Researcher: The target is a capsular polysaccharide biosynthesis protein from Levilactobacillus.

Target sequence: MEKQRRLLIEITKTLCGLPDSQGYLDGAPQPAVVTRLRQYQAAGYQVVLFTSRQMQTSDGNLERLNRYTARNTMKWLRRHQVPYDRLLFGKPWAGQGDYDIDDRVLHPGEFLQKTPAELLQLVAQRRQAVGAAW

Starting binder: MKTLEELLKILEEAMKEYEEKLKPFEKYEYGEPSLVYRMPDGKEVALPLRDLKEEDLKEFVRAVYEEDEEQPEVGNNEVYIRIVIER

Co-folded model of the target and the binder:
């Protein structure tokens, strides 16, 4: 493949499901999502994990949060053998009432329930429904 | 495999090069510059530069290095600044 396709997938509420009492990666990952990541990686996709963890202030110490967050995230991914090629920090934190709007965004349920061909069709249909010339 | 001291020196040099050669042109269509730590097994961990101070970037490298150091050494580690042009 001349240009490798990518999955850009959020860790929180996608791999973990509901937040624990600390709001972070303390529990096991969702098995169905991990299985899908392995399938896509085996099919030649680059798996890119994208997280807002370092963008949420904890007790007002951003520098300490970044260091703690990076190590704990990497340990969690290793402990649970989550497949990935890249781990990117810096996703803007989405609080209550915040929304991500983009033409290539998928809901976790769509990712889990649809084939790659179905997802391509879904994205194409959504772009046409908006009436945009993309 | 590079030591932490070597990686931090490489980061300092990369930041100087970025500041001198690339940052003056950031208003062009460059993607958001990121600090990238590439582990010996080929995985990458990245953090956007934004307005972070060099000391924050060093702490990021230290954190990733400390976790990476606990793995069997295969290949080499690296740090660098990556700019992605997006259209």

Modeller: All structures and binding effects here are computed, so experiments might show something different.

Researcher: What comes of changing the binder's glutamate 67 to tryptophan and glutamate 70 to aspartate?

Modeller: Predicted affinity falls. In the binder's second helix, these glutamates form salt bridges with the target's Arg78, and Glu70 also with Arg71. Tryptophan keeps the packing against target Met74 and Lys75 but has no charge, and the shorter aspartate makes no lasting contact. Losing both pairings probably hurts.

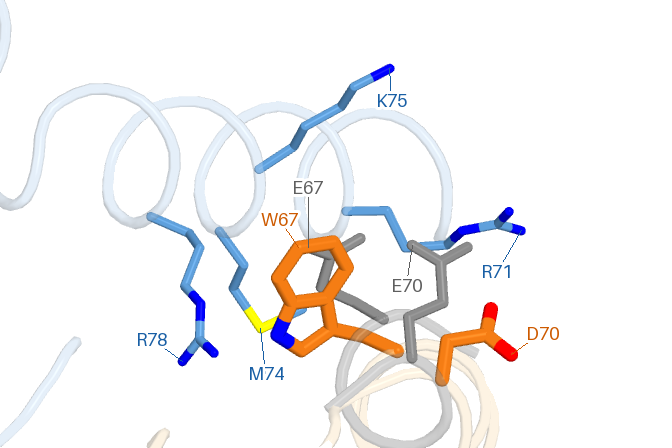
Glutamate 67 to tryptophan and glutamate 70 to aspartate near target Arg71, Met74, Lys75 and Arg78, with old side chains gray, new ones orange and target residues blue. These views use one predicted model apiece and draw its polar contacts as dashes; the text goes by what most predictions agree on, which may be fewer bonds.

Researcher: And valine 64 to isoleucine with glutamate 70 to glycine?

Modeller: Predicted affinity is essentially unchanged, so the starting design remains the template for further variants. Isoleucine rests on target Met74 as valine does. Glycine gives up Glu70's salt bridges, which may be tolerable while the binder keeps Glu67.

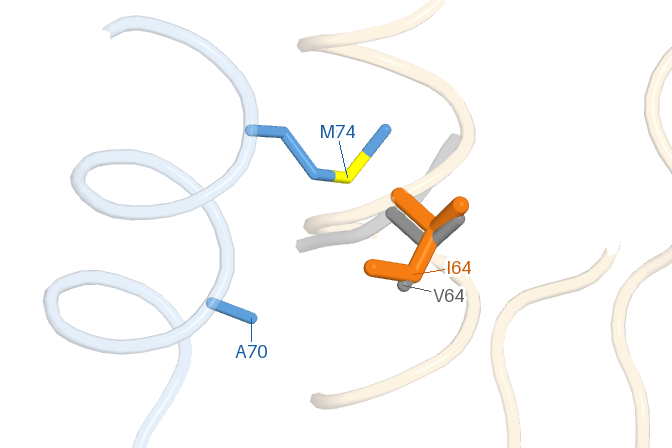
Valine 64 to isoleucine beside target Ala70 and Met74.

Researcher: What about phenylalanine 60 to serine, with glutamate 67 and glutamate 70 both to leucine?

Modeller: This is predicted to weaken binding greatly, and no reliable complex emerges. In the template, Phe60 lies against the target's Ala70 and Phe89. The variant removes that hydrophobic ring along with both charges facing target Arg78, so the blame cannot be divided.

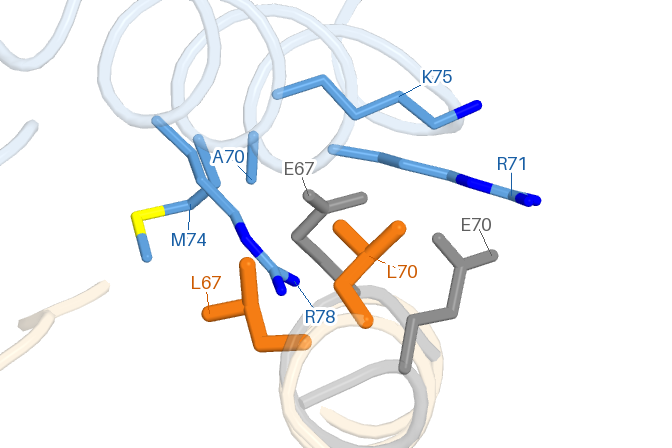
Glutamate 67 and glutamate 70 to leucine near target Arg71, Met74, Lys75 and Arg78.

Researcher: Alanine 46 to glycine and aspartate 51 to glycine?

Modeller: Predicted affinity rises, and this variant becomes the template. Position 46, in the binder's second strand, keeps its backbone hydrogen bonds to target Leu87 and Phe89, while loop position 51 has no stable contact before or after. The binder's Glu86 gains contacts with target Arg6 and Phe50, but neither replacement can be credited alone.

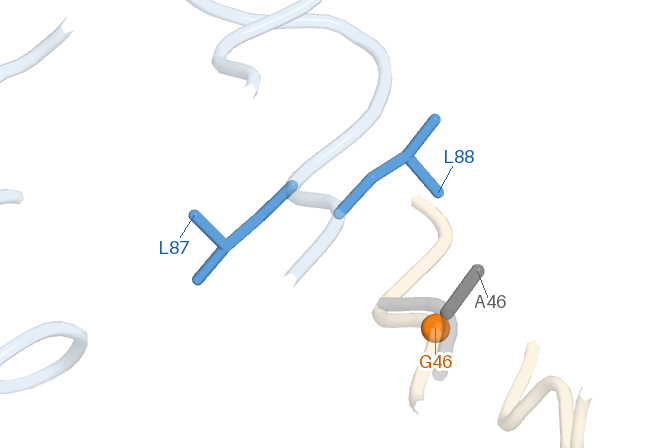
Alanine 46 to glycine beside target Leu87 and Leu88.

Researcher: Suppose glycine 42, glutamate 44 and glutamate 70 all change to tyrosine.

Modeller: That is computed to be very unfavorable, with no dependable binding arrangement. The template's Glu44 pairs its backbone with target Asp85 and Leu87 and its charge with Arg86. Tyrosines erase the charges at 44 and 70, and may crowd the spot where binder Gly42 grazes target Asp85.

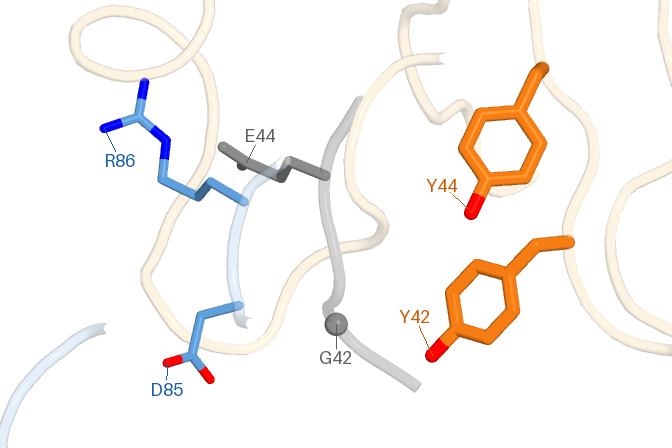
Glutamate 44 to tyrosine and glycine 42 to tyrosine, overlaid on the template's pose near target Asp85 and Arg86.

Researcher: How about lysine 43 to proline with glutamate 44 to isoleucine?

Modeller: Predicted affinity falls sharply. Proline still touches target Tyr84, and isoleucine keeps the backbone pairing, but the salt bridge to target Arg86 becomes mere packing. That loss may matter, and proline generally suits strands poorly.

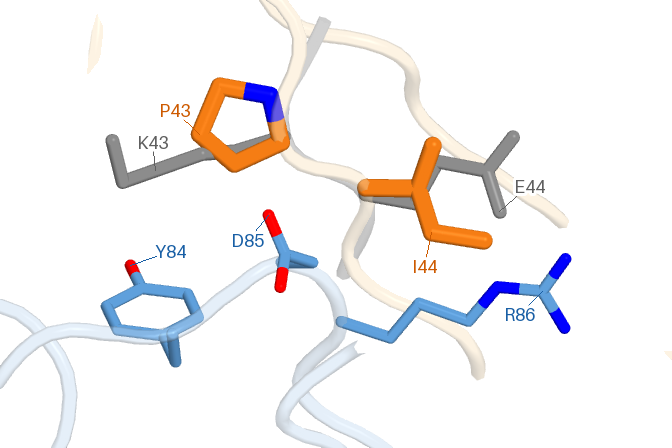
Glutamate 44 to isoleucine and lysine 43 to proline by target Tyr84, Asp85 and Arg86.

Researcher: Glutamate 32 to asparagine, serine 34 to phenylalanine and glutamate 59 to aspartate?

Modeller: Together they are predicted to strengthen binding, and all carry into the new template. In the binder's first strand, Phe34 reaches target Leu88, where serine has no steady contact. Position 32 stays uninvolved, and Asp59 loses glutamate's packing on target Arg67. The added hydrophobic contact is a plausible cause, though not an isolated one.

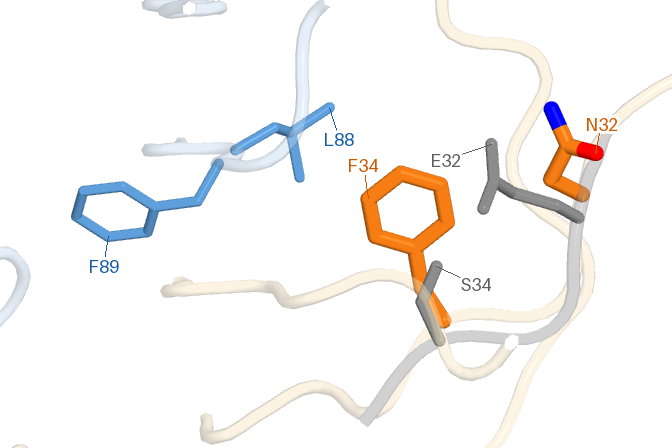
Serine 34 to phenylalanine and glutamate 32 to asparagine, with target Leu88 and Phe89.

Researcher: What do glutamate 55 to glutamine and asparagine 76 to glutamate do?

Modeller: The pair is computed to be unfavorable. Neither position, in helix and loop respectively, holds a target contact before or after. Elsewhere, binder Glu70 loses its salt bridge to target Arg78 while binder Glu86 gains others, so the contacts offer no clear explanation.

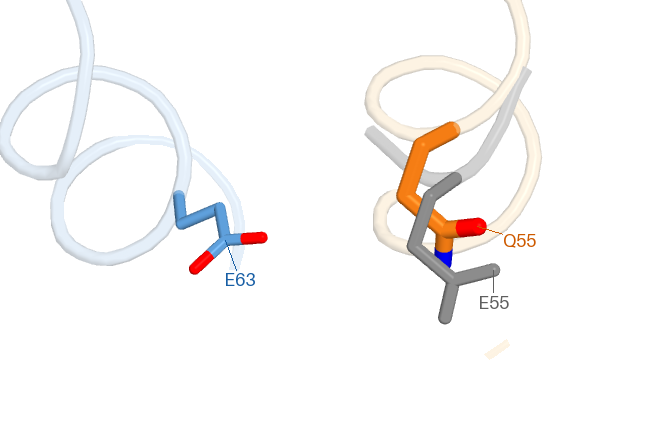
Glutamate 55 to glutamine, with target Glu63.

Researcher: And methionine 39 to leucine, again with asparagine 76 to glutamate?

Modeller: Predicted affinity holds about level, and the template stays. Leucine takes over methionine's hydrophobic contact between the binder's first strand and target Met74, while Glu76 remains unengaged.

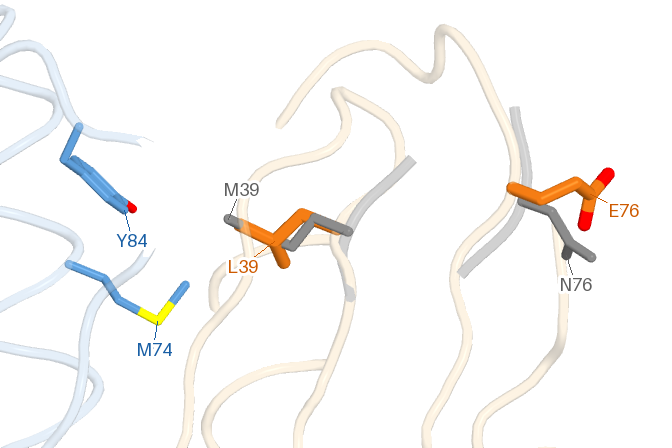
Methionine 39 to leucine and asparagine 76 to glutamate, with target Met74 and Tyr84.

Researcher: Glycine 31 to glutamate with tyrosine 37 to isoleucine?

Modeller: Predicted affinity falls. Neither position steadily touches the target in either form, yet binder Met39 loses contact with target Met74. An indirect effect through the binder's first strand is possible, but uncertain.

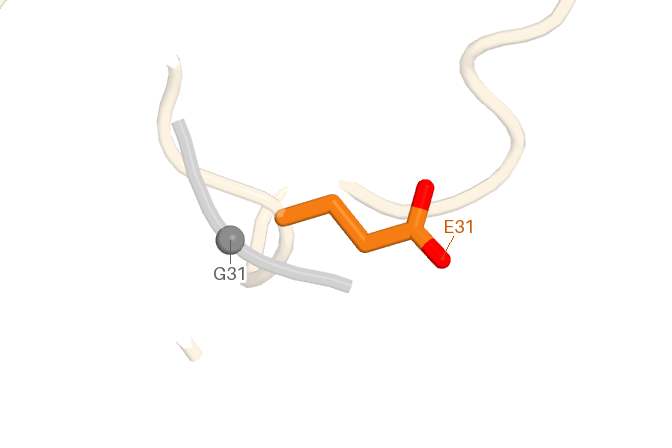
Glycine 31 to glutamate, with no target residue near enough to draw.

Researcher: What about proline 33 to glycine, asparagine 76 to glutamate and asparagine 77 to alanine?

Modeller: A large drop in affinity is predicted, although these positions have no regular target contacts, old or new. The binder's Ile85 and Glu86 let go of target Arg6 and Phe50. Swapping rigid proline for flexible glycine might loosen the fold, but the contacts don't establish that.

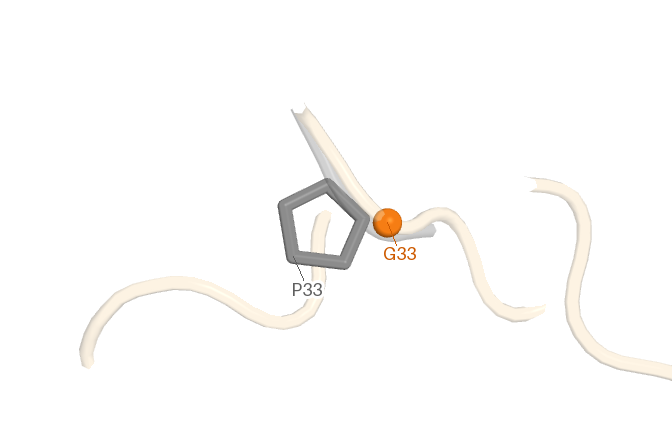
Proline 33 to glycine, with no target residue within drawing range.

Researcher: Lysine 43 to methionine and glutamate 44 to alanine?

Modeller: These replacements are computed to be strongly unfavorable, leaving no trustworthy placement on the target. Methionine could in principle lie against target Tyr84 as lysine does, but alanine cannot form a salt bridge with Arg86. Suspicion again falls on losing binder Glu44.

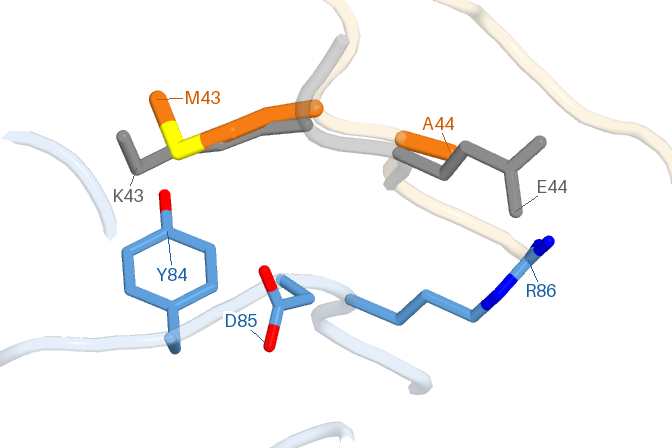
Glutamate 44 to alanine and lysine 43 to methionine by target Tyr84, Asp85 and Arg86.

Researcher: How do lysine 2 to tyrosine, leucine 52 to glutamine and glutamate 55 to glutamine fare?

Modeller: The predicted effect is roughly neutral, so they aren't kept. In its loop, Gln52 preserves leucine's packing on target Leu62 and adds a hydrogen bond to Asn66, suggesting this site accepts a polar side chain. Positions 2 and 55 stay out of the interface.

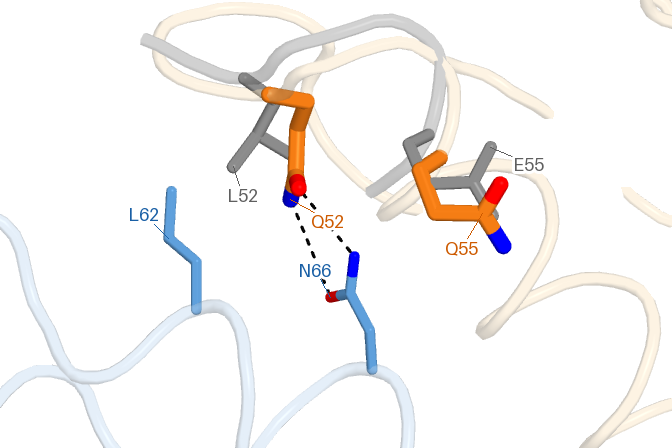
Leucine 52 to glutamine and glutamate 55 to glutamine, with target Leu62 and Asn66.

Researcher: And glutamate 44 to phenylalanine with glycine 46 to valine?

Modeller: Predicted affinity falls steeply. The backbone pairing survives, but phenylalanine only leans on target Arg86, without a salt bridge. The binder shifts, and Val46 touches target Leu88 while binder Phe34 no longer does, so the two may compete for space.

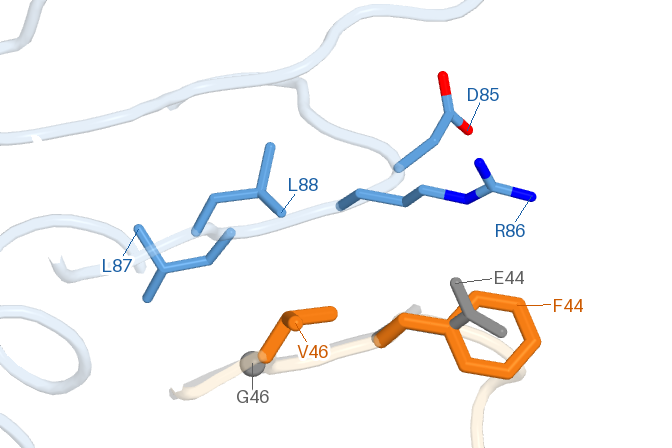
Glutamate 44 to phenylalanine and glycine 46 to valine along target Asp85, Arg86, Leu87 and Leu88.

Researcher: Valine 45 to methionine and glutamate 86 to aspartate?

Modeller: This variant is predicted to weaken binding substantially. From the pairing strand, Val45 nestles among target Met74, Leu87 and Phe89. Methionine keeps Leu87 but trades the others for Tyr84, suggesting compact valine fits better. Near the binder's end, the shorter Asp86 also loses target Phe50.

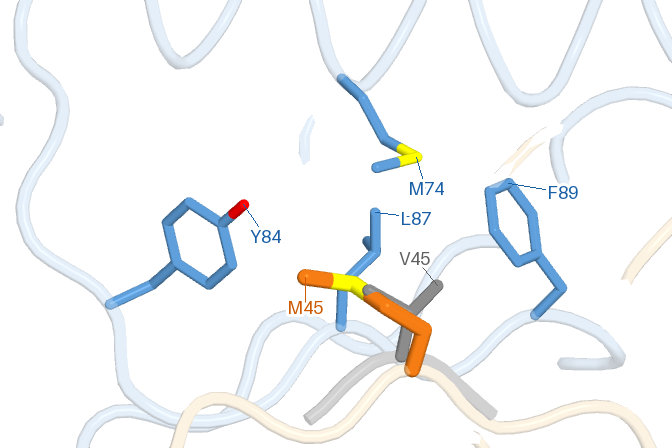
Valine 45 to methionine among target Met74, Tyr84, Leu87 and Phe89.

Researcher: What if lysine 43 and glutamate 70 change to tyrosine, and arginine 82 to glutamine?

Modeller: The computed effect is highly unfavorable. Tyr43 still meets target Tyr84, and Gln82, in the third strand, removes a positive charge near target Arg86. However, Tyr70 forfeits salt bridges to target Arg71, Lys75 and Arg78, and binder Glu67 loses its own to Lys75. Since an earlier variant tolerates Gly70, lost charge may be only part of the cause.

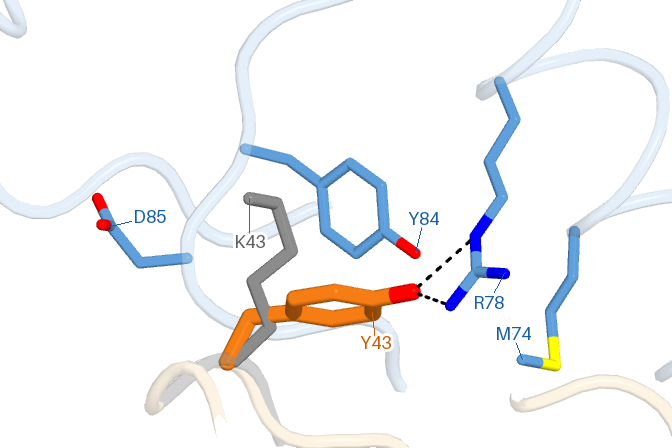
Lysine 43 to tyrosine near target Met74, Arg78, Tyr84 and Asp85.

Researcher: Phenylalanine 34 to methionine, alanine 63 to leucine and glutamate 70 to glutamine?

Modeller: Predicted affinity falls. Met34 keeps the contact with target Leu88, but neutral Gln70 only brushes Lys75. Where alanine touches target Arg67, leucine also presses on Ala70 and Met74. The binder moves, perhaps because its helix has little room for that bulk.

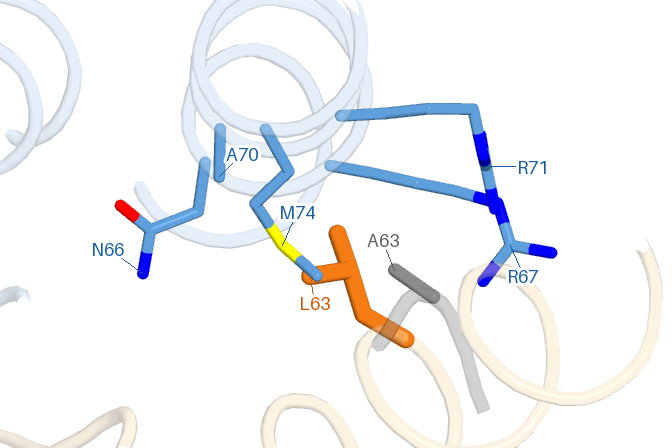
Alanine 63 to leucine facing target Arg67, Ala70 and Met74.

Researcher: And lysine 43 to glutamine, glycine 46 to alanine and valine 64 to threonine?

Modeller: The combination is predicted to weaken binding markedly. Gln43 adds a hydrogen bond to target Tyr84's backbone, and Ala46 retains the strand pairing. Thr64 still touches target Met74, but binder Met39 and Phe60 lose Met74 and Ala70 respectively. A hydroxyl may suit that hydrophobic patch poorly, though undoing the glycine could also contribute.

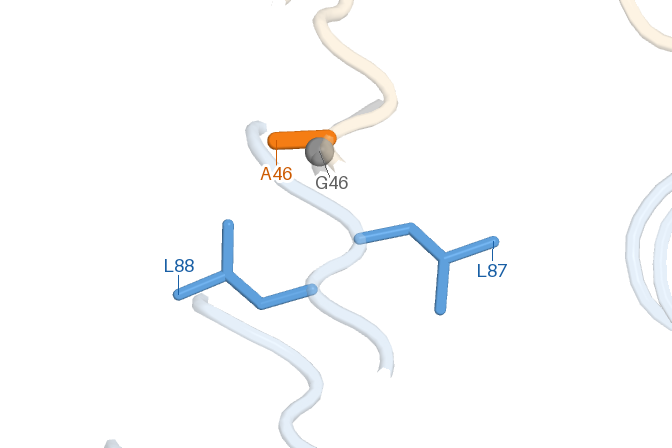
Glycine 46 to alanine beside target Leu87 and Leu88.

Researcher: Which design comes out best overall?

Modeller: The template carrying glutamate 32 to asparagine, serine 34 to phenylalanine, alanine 46 to glycine, aspartate 51 to glycine and glutamate 59 to aspartate. Its predicted affinity is far above the starting design's, with a confidently modelled interface.

Final binder: MKTLEELLKILEEAMKEYEEKLKPFEKYEYGNPFLVYRMPDGKEVGLPLRGLKEEDLKDFVRAVYEEDEEQPEVGNNEVYIRIVIER

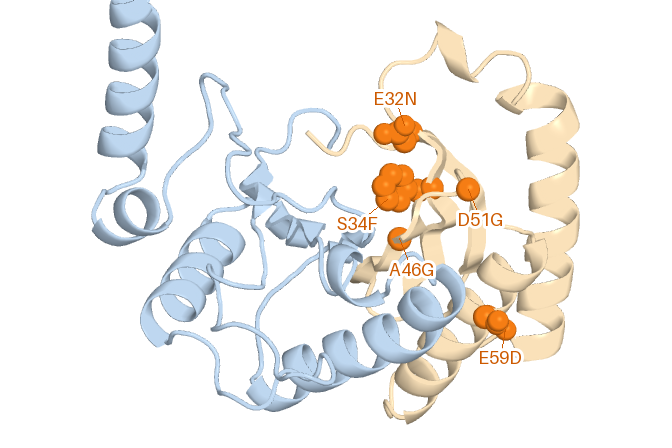
The final complex, with the target pale blue, the binder pale orange and side chains that differ from the start as orange spheres.

Researcher: So what does this target want from a binder?

Modeller: The predictions favor a strand that pairs with target Asp85, Leu87 and Phe89, carrying Glu44 for the target's Arg86, compact Val45 and probably Gly46. Around it, they favor hydrophobic binder residues: Phe34 on target Leu88, Phe60 on Ala70 and Phe89, and methionine or leucine at 39 and valine or isoleucine at 64 on Met74. The binder's helix does best with small Ala63, and with Glu67 and Glu70 facing the target's Arg71, Lys75 and Arg78.

They disfavor replacing binder Glu44, losing both of those helix charges, adding bulk at 45, 46 or 63, and putting polar residues at 60 or 64. Because every variant combines replacements, each preference is an inference.